Scientist: The target is spermidine N(1)-acetyltransferase from Halomonadaceae. Where does our 67-residue minibinder sit?

Colleague: Along an exposed strand near the target's N-terminus and against a neighbouring helix, with the C-terminal tail nearby. The structures and outcomes here all come from computation, with nothing measured.

Scientist: Here is the target: MRNTLHLRALERNDLRFVHELNNNQSIMSYWFEEPYESFDELEELYNKHIHDNAERRFVAKDSSGNAIGLVELIEIDYIHRSAEFQIIIAPDYQGQGFARTLIHQALHYSFTILNLHKIFLIVAVENIKAIHLYQQSGFVEEGHLVQEFFINGRYRDVKRMYILQEAFLAQLTDTDSSDLLGL

And the starting binder, our first reference: GEPNVKLFIEPEDDEAYRVYAFIFYGDDPAKATHIWMLFITKEDYEKYKGSEKAMKKFVMSIINKLQ

Predicted structure:
């Protein structure tokens, strides 16, 4: 089944959706940022960071135009050409294959438009499904961070995973190269 | 003004090509406002692959109908 998806640059009108995602407990159990924030705090963060070229945030949309998640590149370092990747899929849209497609869209943007060298992420060691998804997308473990975050009353280990530009581009050349037009 | 688009097109399977379309205003695709992933048929790919301008126009016609 073929699904059309798009990422749209985050706008102020999306902040209610973002706020709902950030305060959903099932989502927050896998995330290492503040587990609760008021809408006013989120709005202040938006105002502070909207012009920061070290961050790019997108709302993910399905073929019907529904907001299904959030895709983020943060800590974009234009000298060393690296960034941290984050993805949140809203609970009602989980398990439908959207995350894999959105990861590939984000990697395409990172490696072909931003010309980054390395994308990395962190993931709780207990999140077996996400780790497998990232591995299928070409990410490789590069570290195990012991008791890195304090979440829900206990310290949690995380994995750090990465993918390099050359590995991503090599995946593209393993397909029919007749369609790799830089249009 | 009208947006600019940058395309990447990859084979998907025996029937289709996968298209990534980066839509931006001005001259910097890093500031893309929309990143689309969609599919076109092999027939349409063959029809338009010889002209960057024609392919961009075709892909944008699809995107505009989805909005």

How do they meet?

Colleague: Binder Thr33, Ile35 and Met37, on strand three, pair backbones with target Ala9, Leu7 and Leu5. Binder Phe8, Tyr20 and Phe22 cover the target helix around His108.

Scientist: What does proline in place of Tyr20, on the binder's second strand, do?

Colleague: It is predicted to be harmless. Proline keeps target His108 but loses Gln105, while other binder residues reach target His104, perhaps compensating.

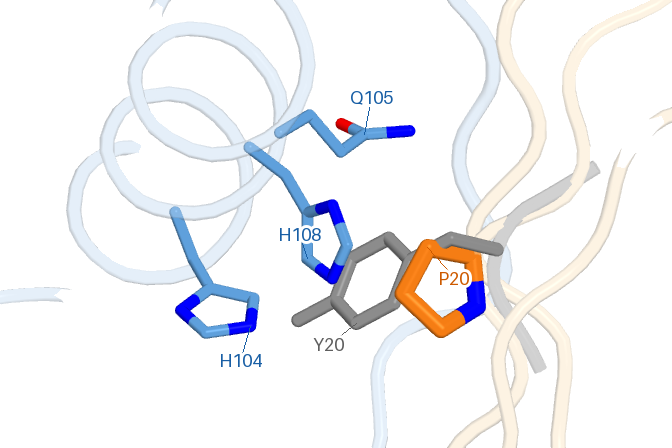
Proline replacing Tyr20 near target His104, Gln105 and His108, with the old side chain gray, the new orange and target residues blue. Each close-up shows one of several predicted models, with close polar atoms joined by dashes; some don't hold up in repeat predictions, and the text doesn't count them.

Scientist: And serine in place of Leu66, in the binder's second helix?

Colleague: The modelled interface holds steady. Leucine only grazes target Thr4 and serine only grazes target Ser63, so little seems at stake.

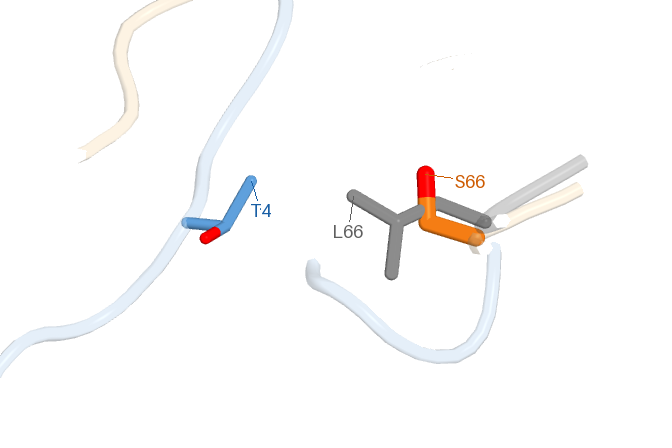
Serine replacing Leu66, with target Thr4.

Scientist: Lysine in place of Glu12, on the first strand?

Colleague: That is predicted to destabilize the complex. Glutamate brushes target Arg2, whereas lysine finds no lasting partner. Binder Asp13 loses its salt bridge to Arg2, and binder Glu10 loses target His108 and Leu172. A positive charge beside the arginine plausibly unsettles this stretch.

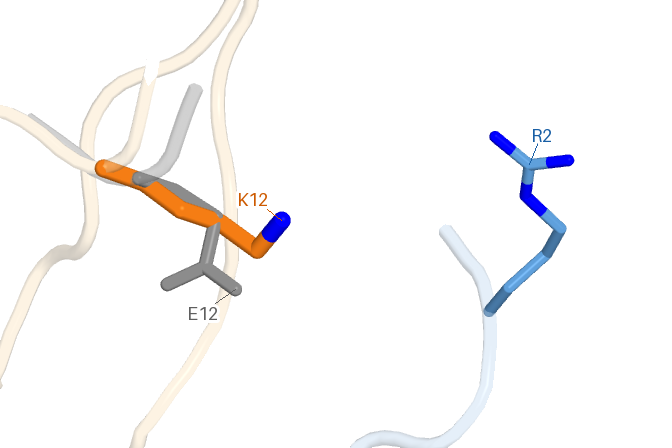
Lysine replacing Glu12, with target Arg2.

Scientist: What about arginine in place of Lys49, in the first helix?

Colleague: The mutation is predicted to be neutral. Arginine forms a salt bridge with target Asp179 where lysine had no stable contact, but binder Glu10 leaves target Leu172, possibly offsetting it.

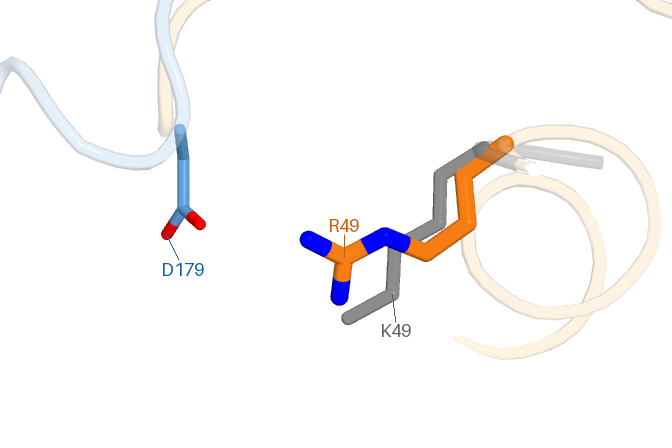
Arginine replacing Lys49, with target Asp179.

Scientist: Methionine in place of Glu52, in the second helix?

Colleague: The modelled interface is about as good as before. Unlike glutamate, methionine settles against target Leu183, but that terminal residue may be too mobile to offer much.

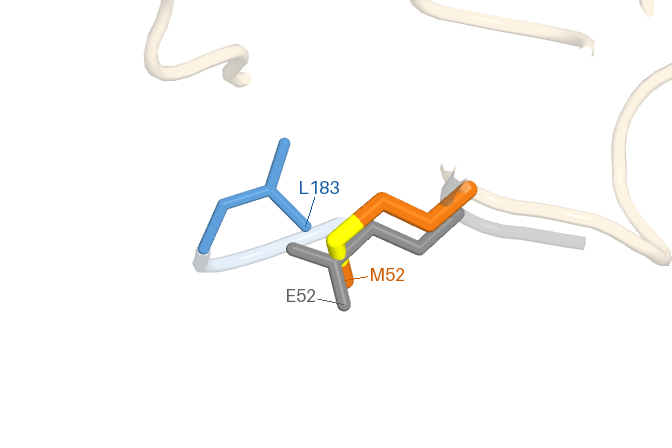
Methionine replacing Glu52, with target Leu183.

Scientist: How does lysine in place of Pro11, on the first strand, fare?

Colleague: It is predicted to be harmless. Proline's contact with target Thr175 gives way to a backbone hydrogen bond with target Asp176, and binder Glu12 pairs with target Arg2, without evident net benefit.

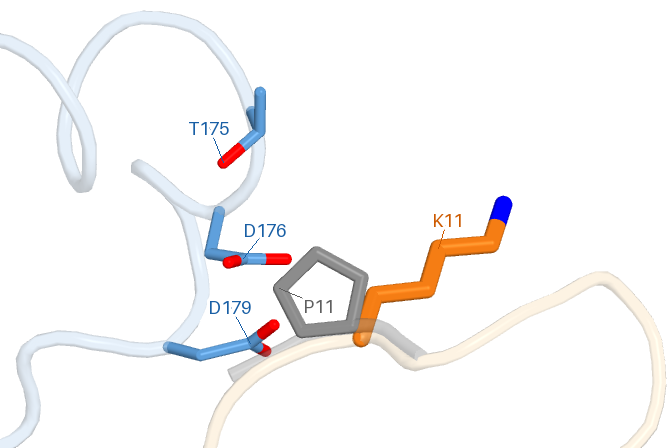
Lysine replacing Pro11, with target Thr175, Asp176 and Asp179.

Scientist: Histidine in place of Trp36, on the third strand?

Colleague: The modelled interface deteriorates. Tryptophan spans target Thr4 and His6, while histidine reaches only His6, and binder Ala16 loses target Arg2. The smaller ring probably covers the target strand less well.

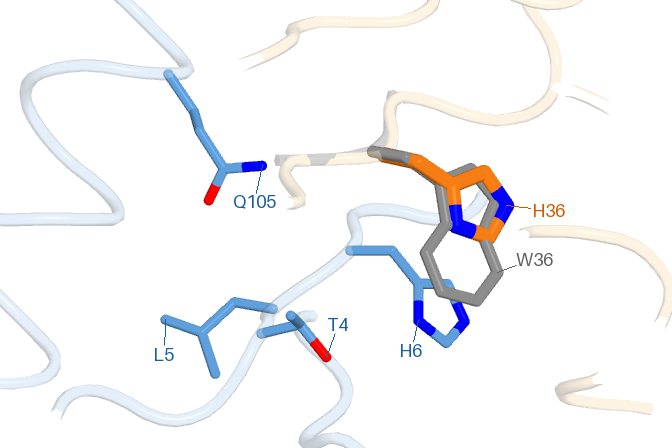
Histidine replacing Trp36, with target Thr4, Leu5, His6 and Gln105.

Scientist: And methionine in place of Phe22, on the second strand?

Colleague: No real change in stability is predicted. Methionine retains target Tyr109 and Ile113, although it loses His108, as does binder Glu10's hydrogen bond. A flexible hydrophobic side chain apparently suffices.

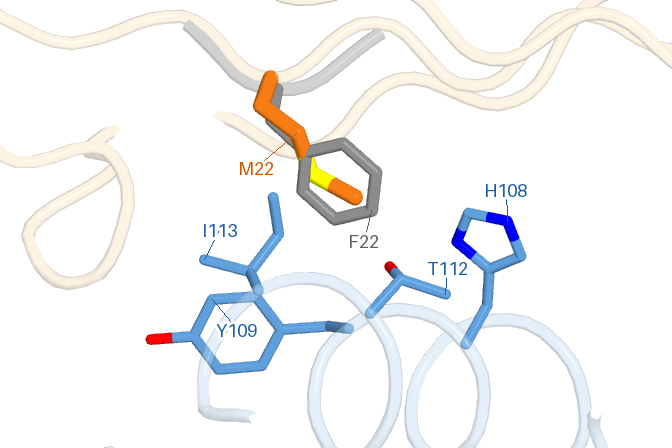
Methionine replacing Phe22, with target His108, Tyr109, Thr112 and Ile113.

Scientist: What happens with serine in place of Pro11?

Colleague: This variant is predicted to be harmless. Serine only skims target Thr175, where proline rested. With lysine also tolerated, that contact looks dispensable.

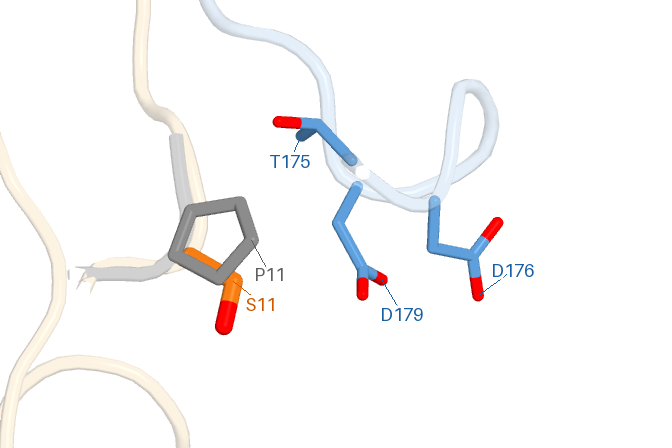
Serine replacing Pro11, with target Thr175, Asp176 and Asp179.

Scientist: Glutamine in place of Glu10, on the first strand?

Colleague: The modelled interface stays level. Glutamate hydrogen-bonds to target His108 and lies against Leu172; glutamine hardly reaches either. The charge and that bond therefore seem inessential.

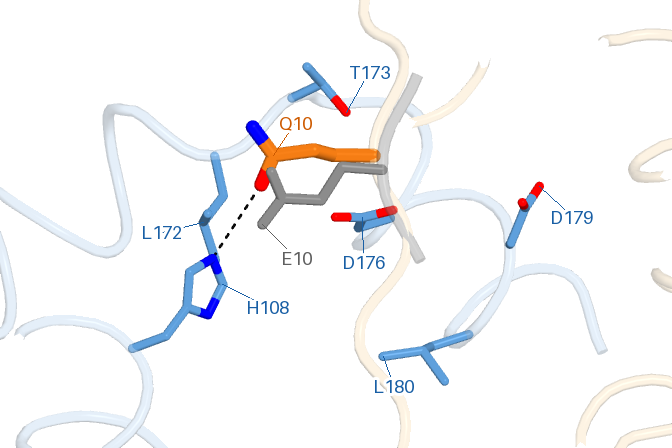
Glutamine replacing Glu10, with target residues including His108 and Leu172.

Scientist: Tyrosine in place of Phe8, on the same strand?

Colleague: It is predicted to be neutral. The ring stays on target His108 and Thr112, exchanges Ile113 for Gly182 and adds a hydrogen bond to Thr112's backbone, apparently an even trade.

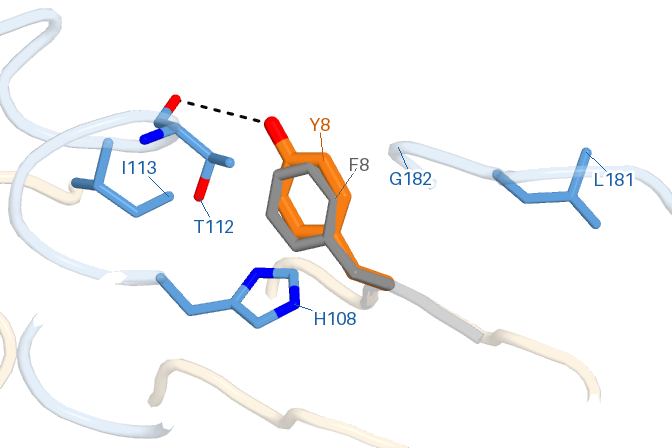
Tyrosine replacing Phe8, with target residues including His108, Thr112, Ile113 and Gly182.

Scientist: What about phenylalanine in place of Tyr20?

Colleague: Predicted stability is essentially unchanged. The ring keeps target Gln105 and His108 and adds His104, so the hydroxyl appears unnecessary.

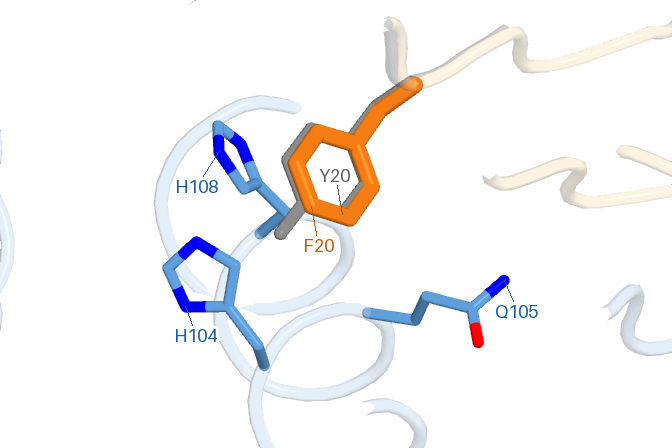
Phenylalanine replacing Tyr20, with target His104, Gln105 and His108.

Scientist: And tyrosine in place of Glu10?

Colleague: That is predicted to stabilize the complex, and the variant becomes the reference. Tyrosine preserves the hydrogen bond to target His108 while nestling against His108, Leu172 and Leu181. Since glutamine changes little, the gain probably comes from the ring filling space between the target's helix and tail, more than from removing charge.

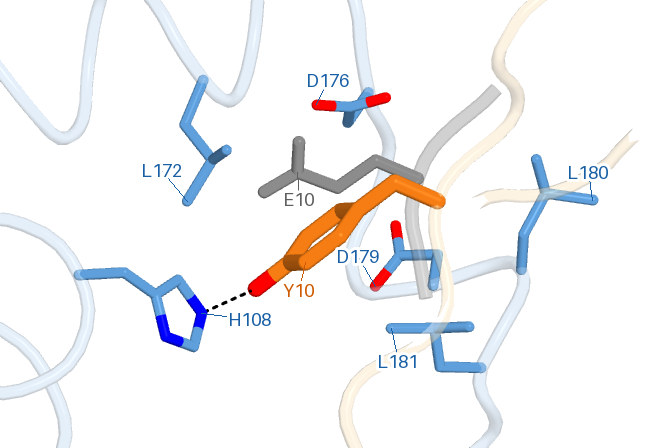
Tyrosine replacing Glu10, with target residues including His108, Leu172 and Leu181.

Scientist: On that reference, aspartate in place of His34, on the third strand?

Colleague: The modelled interface improves, so this mutation is carried forward alongside Tyr10. Histidine leans on target Arg8; aspartate instead sits against target His6 and hydrogen-bonds to it. That bond may secure the paired strands. Binder Lys6 also gains target Leu183, although binder Ile35 loses side-chain contact with target Leu7 and binder Trp36 leaves target Thr4.

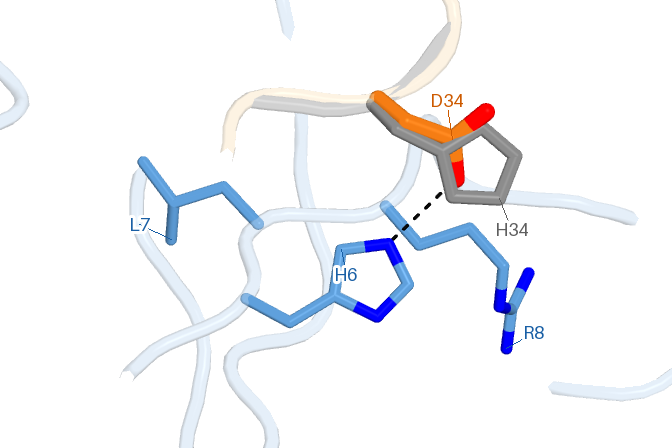
Aspartate replacing His34, with target His6, Leu7 and Arg8.

Scientist: With both in the reference, alanine in place of Tyr20?

Colleague: It is predicted to be harmless. Tyrosine here hydrogen-bonds to target His104 and covers Gln105 and His108, while alanine scarcely meets His108. The contacts don't explain this tolerance, though it agrees with the proline variant.

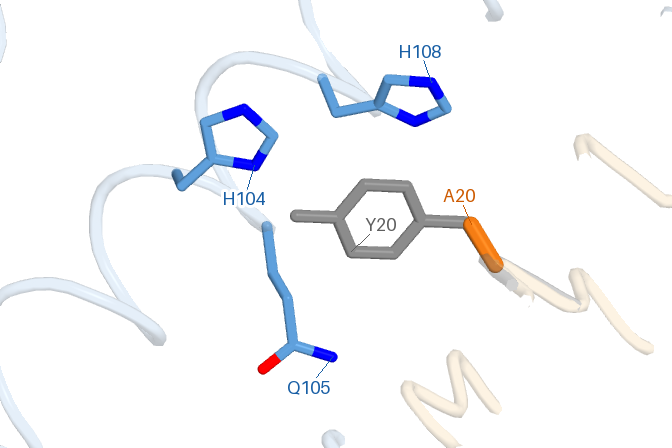
Alanine replacing Tyr20, with target His104, Gln105 and His108.

Scientist: Lysine in place of Ala16, on the second strand?

Colleague: The modelled interface is much the same in quality. Alanine's contact with target Arg2 disappears, as does binder Asp13's salt bridge to it. Losing that bridge alone thus seems unlikely to explain the earlier Lys12 result.

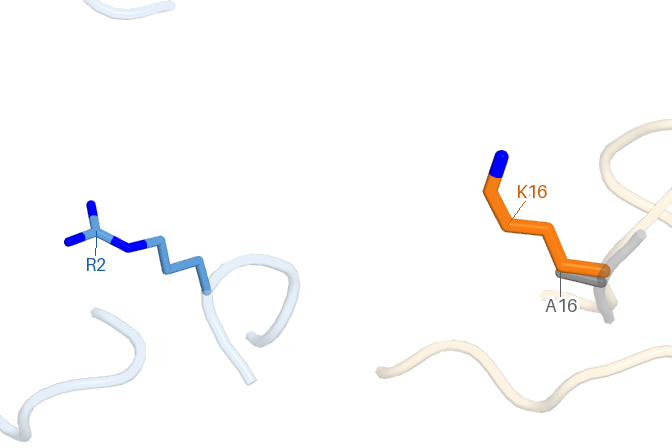
Lysine replacing Ala16, with target Arg2.

Scientist: Glutamate in place of Lys56, in the second helix?

Colleague: The charge reversal is predicted to be neutral. Lysine only brushes target Leu183 and glutamate has no persistent contact, suggesting a peripheral position.

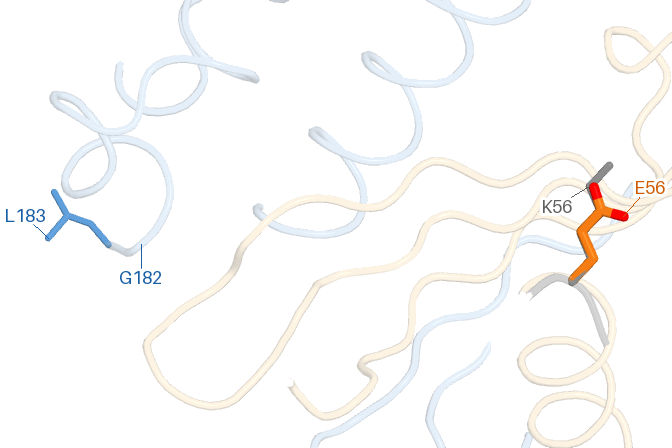
Glutamate replacing Lys56, with target Gly182 and Leu183.

Scientist: Which design is best overall?

Colleague: The one with tyrosine in place of Glu10 and aspartate in place of His34. Its modelled interface is confident and improves greatly on the start: GEPNVKLFIYPEDDEAYRVYAFIFYGDDPAKATDIWMLFITKEDYEKYKGSEKAMKKFVMSIINKLQ

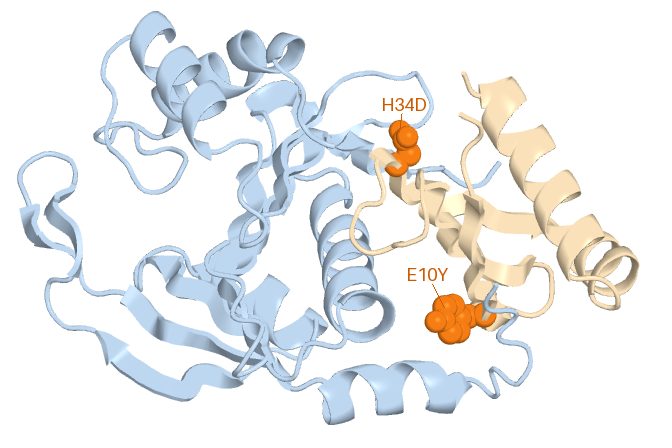
The final complex, with the target pale blue, the binder pale orange and side chains that differ from the start as orange spheres.

Scientist: So what does this target want from a binder?

Colleague: The predictions favor a strand, binder residues 33 to 37, paired with target Leu5 to Ala9. It carries a short hydrogen-bond acceptor, aspartate, at 34 and a broad ring, tryptophan, at 36, both facing target His6. Against the target helix around His108, Tyr109 and Ile113, they favor tyrosine at binder position 10, also reaching target Leu172, and accept either aromatic tested at 8 and phenylalanine or methionine at 22.

Binder positions 11 and 20 look permissive, and added contacts with the target's tail from 49 or 52 bring no predicted gain. The changes to avoid, by these predictions, are lysine at 12, near target Arg2, and shrinking the ring at 36 to histidine.